The starting design is a 68-residue minibinder with two helices, set against the flagellar protein FlgN from Ruthenibacterium. Its second helix supplies most of the interface, laying leucines, isoleucines and phenylalanines along the target's helices, with salt bridges alongside. All structures here are models, and every verdict on binding is a prediction computed from the modeled interface, not a measurement.

Target sequence: MTNERMKMLQTLEEKKDLFAEMEQLSDQMLVMDAEELGQAYEQRQKLMDQAAELDKAIRAMCEEDPQARDAVNHVSQPEDAQLRELYDVSRAIKAAASRILEGEEYRRKHVEVERDKAKKKIEELNKSGSSVAMHYLDSMQKATEVFPKRRIRNF

Starting binder: MRDRDDDDDDRDERLREFIREMMKFLWARYKSSTGNPKDRIQFKLELLDMFLKFLDFFTEQIDDLVFF

This is the structural model for those sequences.
Amino acid sequence: MTNERMKMLQTLEEKKDLFAEMEQLSDQMLVMDAEELGQAYEQRQKLMDQAAELDKAIRAMCEEDPQARDAVNHVSQPEDAQLRELYDVSRAIKAAASRILEGEEYRRKHVEVERDKAKKKIEELNKSGSSVAMHYLDSMQKATEVFPKRRIRNF
Amino acid sequence: MRDRDDDDDDRDERLREFIREMMKFLWARYKSSTGNPKDRIQFKLELLDMFLKFLDFFTEQIDDLVFF
Repeated sequence: MTNERMKMLQTLEEKKDLFAEMEQLSDQMLVMDAEELGQAYEQRQKLMDQAAELDKAIRAMCEEDPQARDAVNHVSQPEDAQLRELYDVSRAIKAAASRILEGEEYRRKHVEVERDKAKKKIEELNKSGSSVAMHYLDSMQKATEVFPKRRIRNF
Repeated sequence: MRDRDDDDDDRDERLREFIREMMKFLWARYKSSTGNPKDRIQFKLELLDMFLKFLDFFTEQIDDLVFF
């Protein structure tokens, strides 16, 4: 194993640890209230930013090492033991990501239910009034910020 | 340093920053809304709306992190 492949393995192991933390936090969000969700959101985004920084290093190393790139992208199962280690860690990361994404659908549905309950309750309580936060949000949308459409991201 | 994703980075970063600022604002208003259950429920509703918008970005960010 080259020093560069050892460094890539260490970087992938750090990313795997970040995804393990992300998965644990994401599972906890299923039972959080709005206050707890605010804190969890900030922490999950921090973990995402850290993983993105590691990805810059991994992509750079893949540019210099096509066999390692093929291993981490699972182009084929490598025979070399060192490339196999990279392959296995990358596969574990993708497995954790898949579990997080699968659970995100449940989190979305739960939040939608709680939002609809709160919306109905507010309509009963706030018959004549309006939300200060909703007025502020409307003002920001009208004033300066242009929202790109979600599908404009394109994959 | 980003040298691969010019257009996507700009658009995602701007919208993500806007949502983060809105969530910080709503969180601060929720924490300061003591003694009024109606106001607390209203801010909870608005936080939940922002969470739903941000969950869409989280899903896309995860996909970006596992594909090279």

The first candidate changes arginine 20 to valine and glutamate 46 to phenylalanine. Arg20, in the binder's first helix, forms a salt bridge with target Glu42, while Glu46, in the second, hydrogen-bonds to target Ser131 and touches Ala133. Predicted binding is about unchanged, and the starting sequence remains the working design. Neither replacement finds a steady partner, so the lost polar contacts seem to matter little.

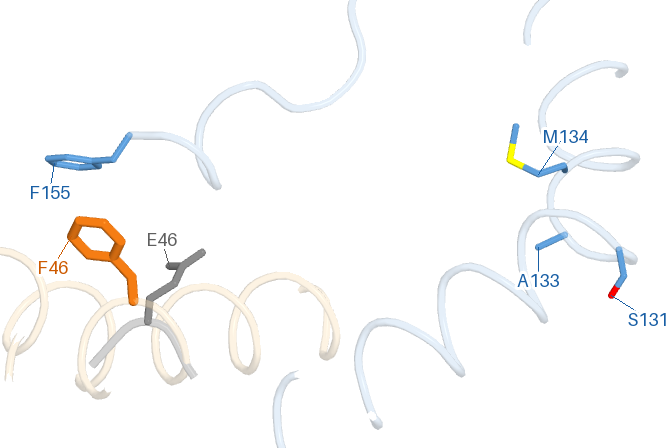
Glutamate 46 to phenylalanine near target Ser131, Ala133, Met134 and Phe155, with the old side chain gray, the new one orange and target residues blue. Only one of the repeated predictions is pictured each time, with dashes for its possible hydrogen bonds; some don't hold up in repeat predictions, and the text doesn't count them.

Next comes phenylalanine 43 to tyrosine, at a second-helix position with no persistent target contact. The calculation favors it, and it becomes the working design. Tyr43 has no steady partner either, so the contacts do not explain the gain.

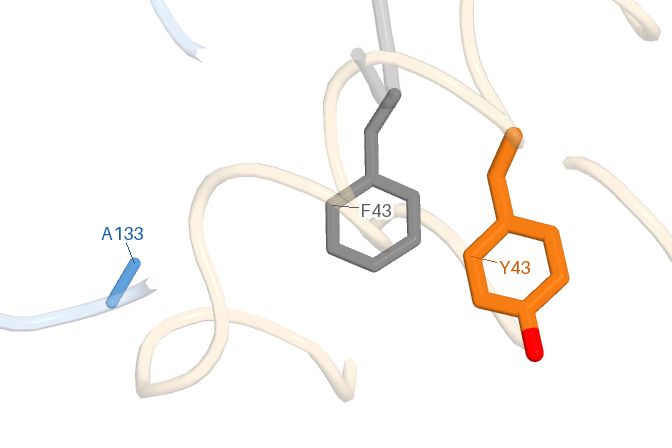
Phenylalanine 43 to tyrosine, shown with target Ala133.

Leucine 65 to alanine trims a side chain near the end of the second helix that rests against target Phe19, Met48, Ala51 and Ala52, with a backbone hydrogen bond to Lys15. This is expected to be a far weaker binder and is dropped. Ala65 holds none of those contacts, the pose shifts, and the first helix loses contacts too. The leucine probably anchors the binder in a hydrophobic patch that a methyl group cannot fill.

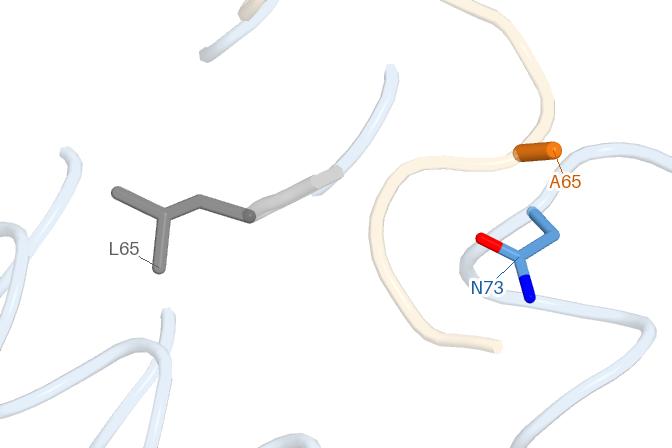
Leucine 65 to alanine beside target Asn73, with the old binder overlaid on the new pose.

Leucine 52 to threonine alters the middle of that helix, where the leucine lies against target Val111, Glu112 and Arg115 and makes a backbone hydrogen bond to Arg108. The mutation is predicted to impair binding and is not kept. Thr52 reaches only Val111, and is probably too short to cover the nonpolar stems of the charged residues.

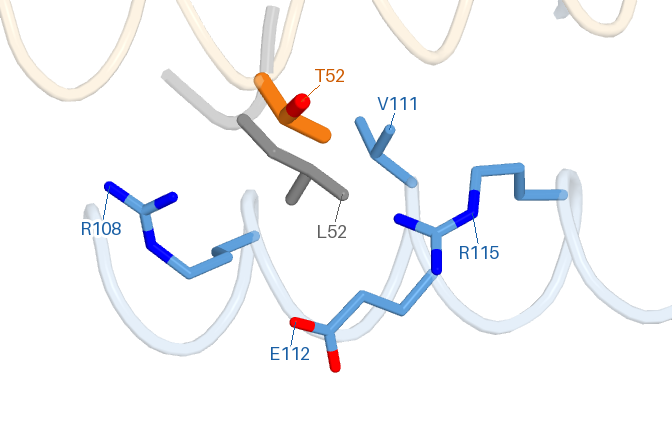
Leucine 52 to threonine among target Arg108, Val111, Glu112 and Arg115.

With leucine 45 to alanine, the binder shortens a side chain touching target Arg115, Ala118 and Lys119. The calculation is indifferent, so the working design stands. Ala45 only grazes those residues and Ile122, which suggests that close packing here is dispensable.

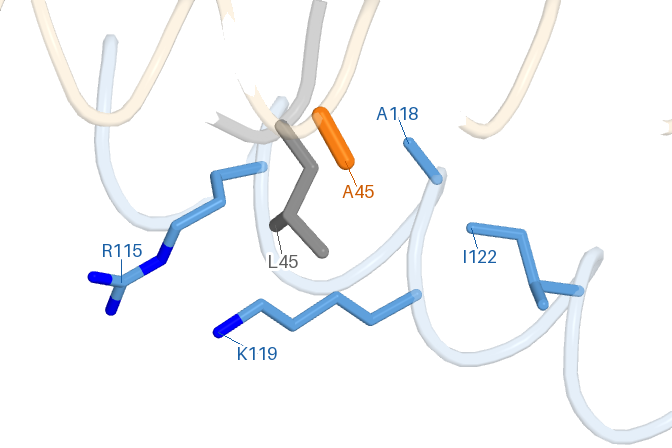
Leucine 45 to alanine facing target Arg115, Ala118, Lys119 and Ile122.

Leucine 52 to tyrosine puts a ring where the leucine meets target Val111, Glu112 and Arg115. It is computed to be unfavorable and is set aside. Tyr52 hydrogen-bonds to Glu112, but its Arg115 contact goes, and the binder's Leu48 loses touch with Val111. Since a smaller and a larger residue both fare worse, this site seems to suit leucine's shape and nonpolar character.

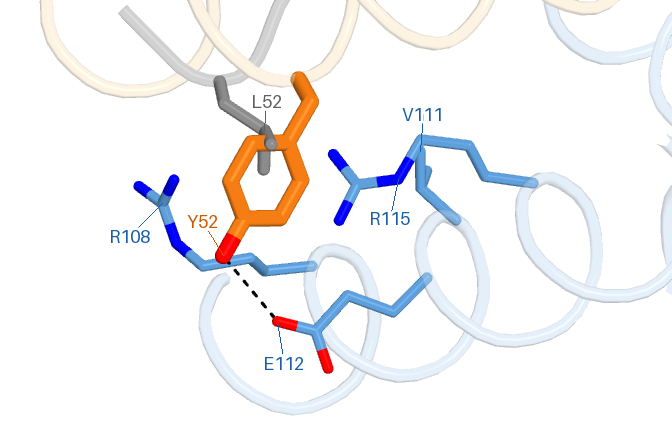
Leucine 52 to tyrosine, with target Arg108, Val111, Glu112 and Arg115.

The next candidate combines phenylalanine 51 to tyrosine with phenylalanine 54 to leucine. Both rings contact target Tyr41, with Phe51 also meeting Leu37 and Gly38, and Phe54 meeting Gln45. The calculation disfavors the pair, and both phenylalanines stay. The binder adopts a different pose, with Tyr51 against target Arg115 and Lys119, and Leu54 against Ala34, Leu37, Val111 and Arg115. The original rings may help set the orientation, though neither mutation can be blamed alone.

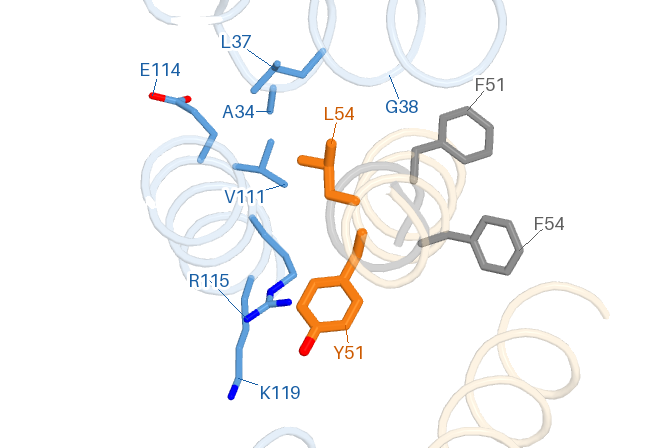
Phenylalanine 51 to tyrosine and phenylalanine 54 to leucine, with the old binder overlaid on the new pose, near target Ala34, Leu37, Val111, Arg115 and Lys119.

Leucine 48 to alanine cuts back a side chain spanning target Ala34, Val111, Glu114 and Arg115. A weaker binder is expected, so Leu48 is retained. Alanine keeps only the Arg115 contact, presumably leaving a gap between the target's helices.

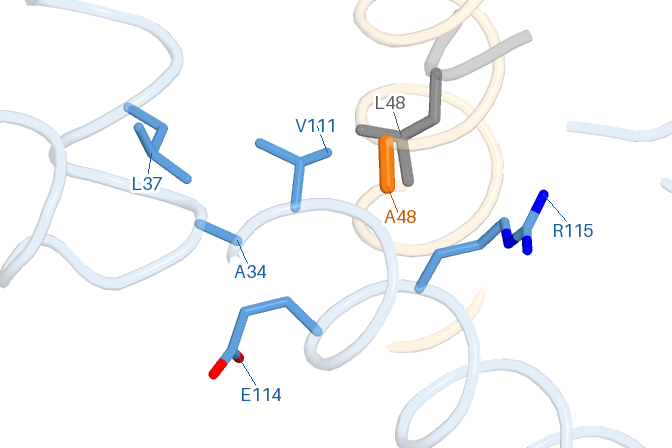
Leucine 48 to alanine amid target Ala34, Leu37, Val111, Glu114 and Arg115.

Phenylalanine 58 to glutamine replaces a ring that sits against target Arg44, Met48, Ile100 and Glu104. The change is predicted to improve binding and joins the working design. In a shifted pose, Gln58 hydrogen-bonds to target Arg44, Gln45 and the backbone of Tyr41 while still touching Met48, and the binder's Thr59 gains a hydrogen bond to Glu104. An amide can both donate and accept hydrogen bonds, so it probably satisfies polar groups that the ring could only cover.

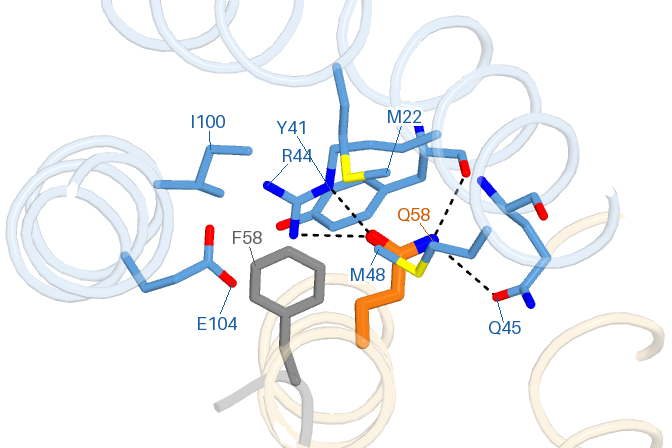
Phenylalanine 58 to glutamine, surrounded by target residues including Tyr41, Arg44, Gln45, Met48 and Glu104.

Leucine 48 to serine is then paired with aspartate 49 to asparagine. The leucine spans target Ala34, Val111, Glu114 and Arg115, and the aspartate forms a salt bridge with that arginine. This candidate is computed to be unfavorable and is discarded. Ser48 touches only Arg115, and neutral Asn49 merely brushes it. Given the alanine result, losing Leu48 could be explanation enough, leaving the salt bridge's value uncertain.

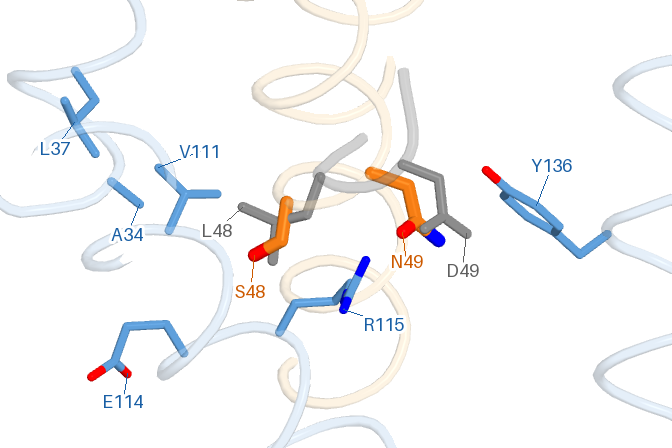
Leucine 48 to serine and aspartate 49 to asparagine, near target Ala34, Val111, Glu114 and Arg115.

Phenylalanine 51 to isoleucine arrives with threonine 59 to serine. Phe51 contacts target Ala34, Leu37, Gly38 and Tyr41, and Thr59 hydrogen-bonds to Glu104. Binding is predicted to stay much the same, and neither is adopted. Ile51 covers similar ground, trading Ala34 for Val111, and Ser59 keeps the hydrogen bond. Position 51 apparently need not be aromatic.

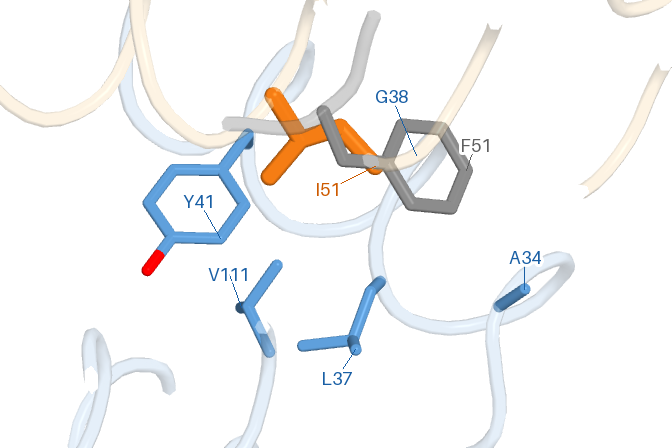
Phenylalanine 51 to isoleucine against target Ala34, Leu37, Gly38, Tyr41 and Val111.

Methionine 22 to leucine and glutamate 46 to isoleucine change residues that have no steady target contact in the current working design. Together they are disfavored by the calculation and left behind. Leu22 finds no partner, Ile46 skims target Met140, and the binder's Thr59 packs less closely against Glu104. These small differences offer no clear cause.

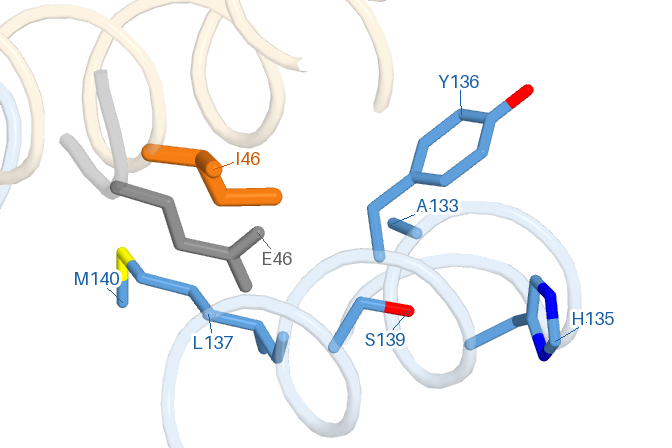
Glutamate 46 to isoleucine beside target Ala133, Tyr136, Leu137 and Met140.

Another candidate carries phenylalanine 18 to tryptophan and leucine 55 to glutamine. Phe18, in the first helix, currently has no lasting target contact, while Leu55 lies against target Tyr41 and Arg108. The result is expected to be a stronger binder, and both mutations are carried forward. Trp18 stays out of steady contact, but Gln55 nestles against Tyr41 and Glu104, hydrogen-bonding to the tyrosine and to the glutamate's backbone. Those bonds are a plausible source of the gain, although the two mutations are not tested separately.

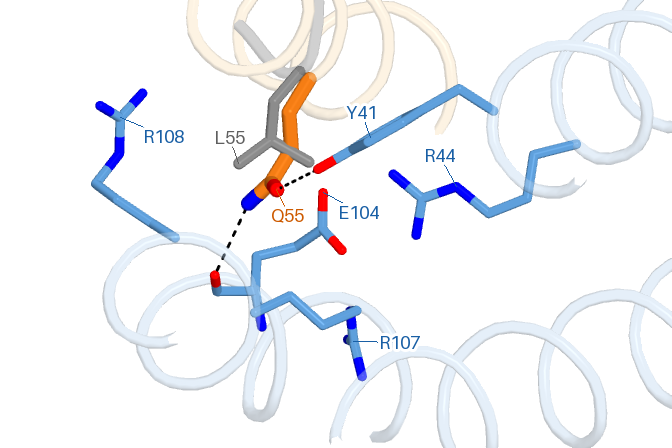
Leucine 55 to glutamine among target Tyr41, Arg44, Glu104, Arg107 and Arg108.

At the binder's C-terminal tail, phenylalanine 68 to isoleucine swaps a ring touching target Ile58 and Val72. The prediction hardly moves, and the working design is unchanged. Ile68 keeps both contacts and adds Arg59, but the pose shifts and the binder's Phe67 loses its backbone hydrogen bond to that arginine, perhaps an even trade.

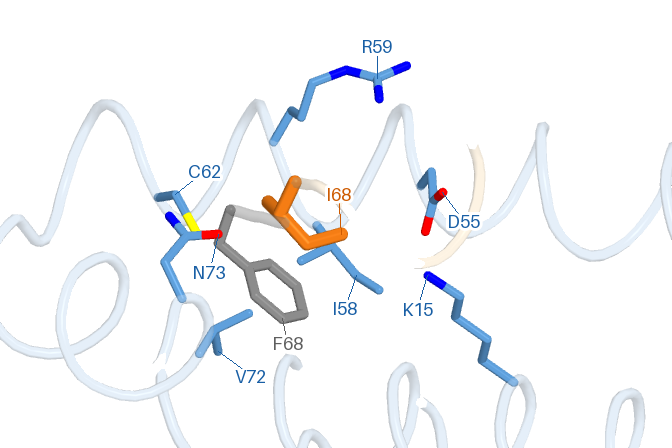
Phenylalanine 68 to isoleucine near target Ile58, Arg59, Cys62 and Val72.

Phenylalanine 68 to isoleucine returns alongside tryptophan 27 to leucine. Phe68 meets target Ile58 and Val72 as before, and Trp27, in the first helix, leans on target Glu35. The calculation favors this combination, which becomes the working design. Leu27 still touches Glu35, and Ile68 again adds Arg59. As the pose shifts, the binder's Lys31, Glu46 and Leu52 gain contacts with target Glu35, Tyr136 and Arg115, respectively. Since Ile68 alone makes little difference, the smaller residue at 27 probably lets the binder settle better, possibly with help from the tail.

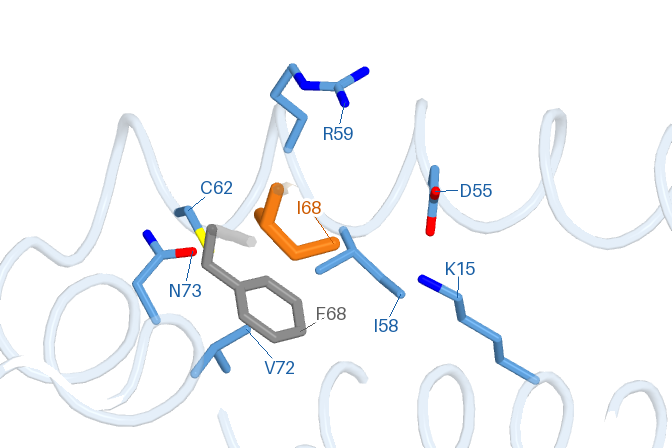
Phenylalanine 68 to isoleucine in this candidate, with target Asp55, Ile58, Arg59 and Val72.

Phenylalanine 25 to tyrosine is tried with glutamine 55 to asparagine. Phe25, in the first helix, has no steady target partner, whereas Gln55 hydrogen-bonds to target Tyr41 and the Glu104 backbone. The pair is predicted to impair binding severely and is rejected. The model cannot place this binder reliably, so its contacts cannot be read. Asparagine may be too short for glutamine's bonds, but Tyr25 could also be responsible.

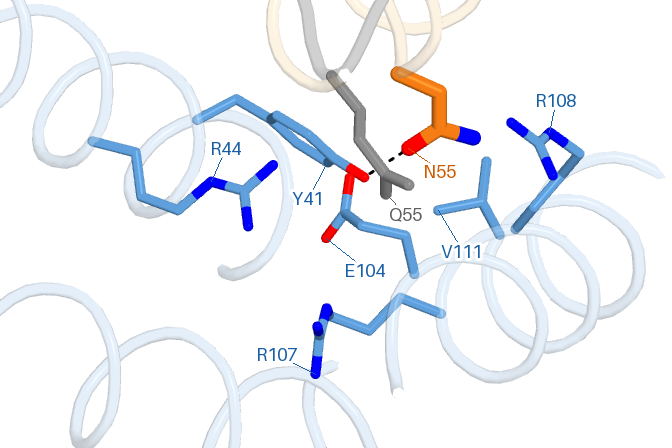
Glutamine 55 to asparagine, shown with target Tyr41, Arg44, Glu104 and Arg108.

Isoleucine 41 to alanine comes with aspartate 49 to glutamate. Early in the second helix, Ile41 contacts target Ala118, Lys121 and Ile122, while Asp49 pairs with Arg115. The computed effect is roughly neutral, and neither is kept. Ala41 retains only Ile122, and Glu49 touches Arg115 without the salt bridge. As with Ala45, this end of the helix seems forgiving.

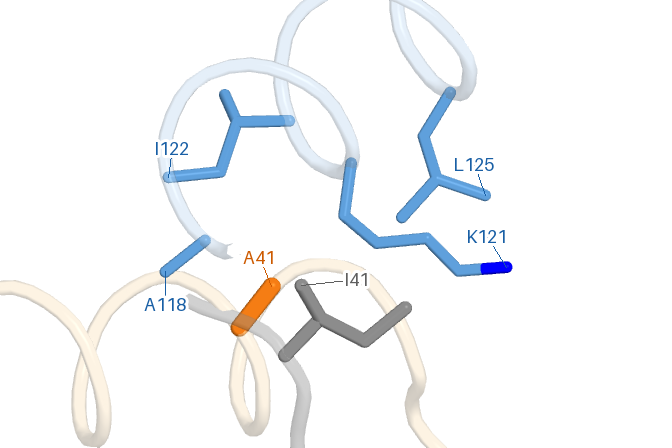
Isoleucine 41 to alanine opposite target Ala118, Lys121, Ile122 and Leu125.

Lysine 31 to arginine modifies the first helix's salt bridge to target Glu35. The calculation shows no real preference, so lysine stays. Arg31 makes the same bridge, suggesting that either positive side chain serves.

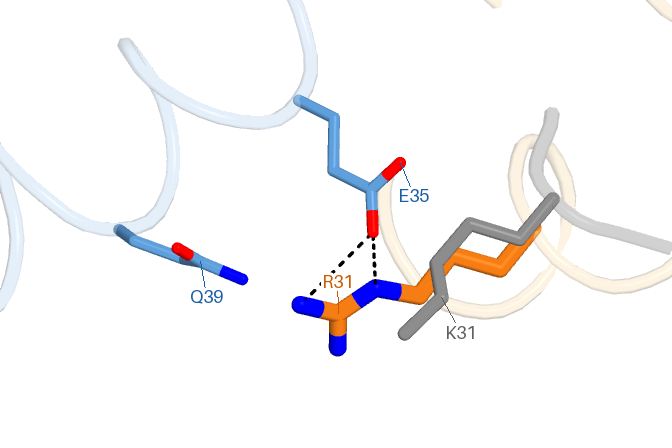
Lysine 31 to arginine beside target Glu35 and Gln39.

The best design overall therefore carries Trp18, Leu27, Tyr43, Gln55, Gln58 and Ile68. It is expected to be a far stronger binder than the start, and its interface is modeled with confidence.

Final binder: MRDRDDDDDDRDERLREWIREMMKFLLARYKSSTGNPKDRIQYKLELLDMFLKFQDFQTEQIDDLVFI

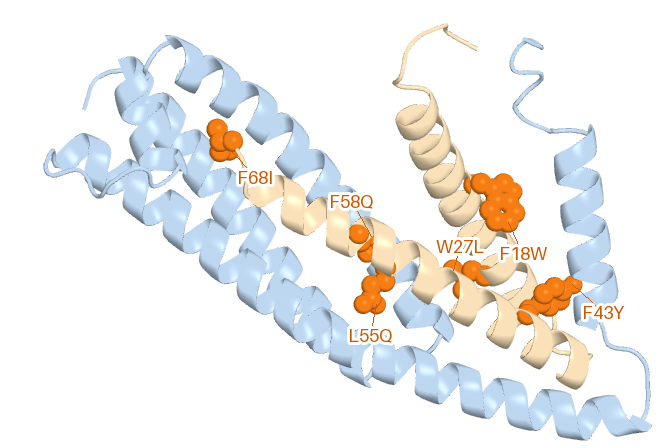
The final complex, with the target pale blue, the binder pale orange and side chains that differ from the start as orange spheres.

Against this target, the predictions favor a helix with hydrophobic anchors on either side of a polar patch. They favor leucine at binder position 65, against target Phe19 and Met48, and at 48 and 52, around target Val111 and Arg115. Position 51 accepts phenylalanine or, in the one pairing tried, isoleucine. Between the anchors, glutamine is favored at 58, and probably at 55, to hydrogen-bond with target Tyr41, Arg44, Gln45 and Glu104. Leucine appears preferable to tryptophan at 27, either lysine or arginine at 31 can pair with target Glu35, and positions 41, 45 and 68 look tolerant. The calculations argue against shrinking the anchor leucines or putting tyrosine at 52 and, less certainly because the mutations came in pairs, against shortening Gln55 or replacing Phe51 and Phe54 together.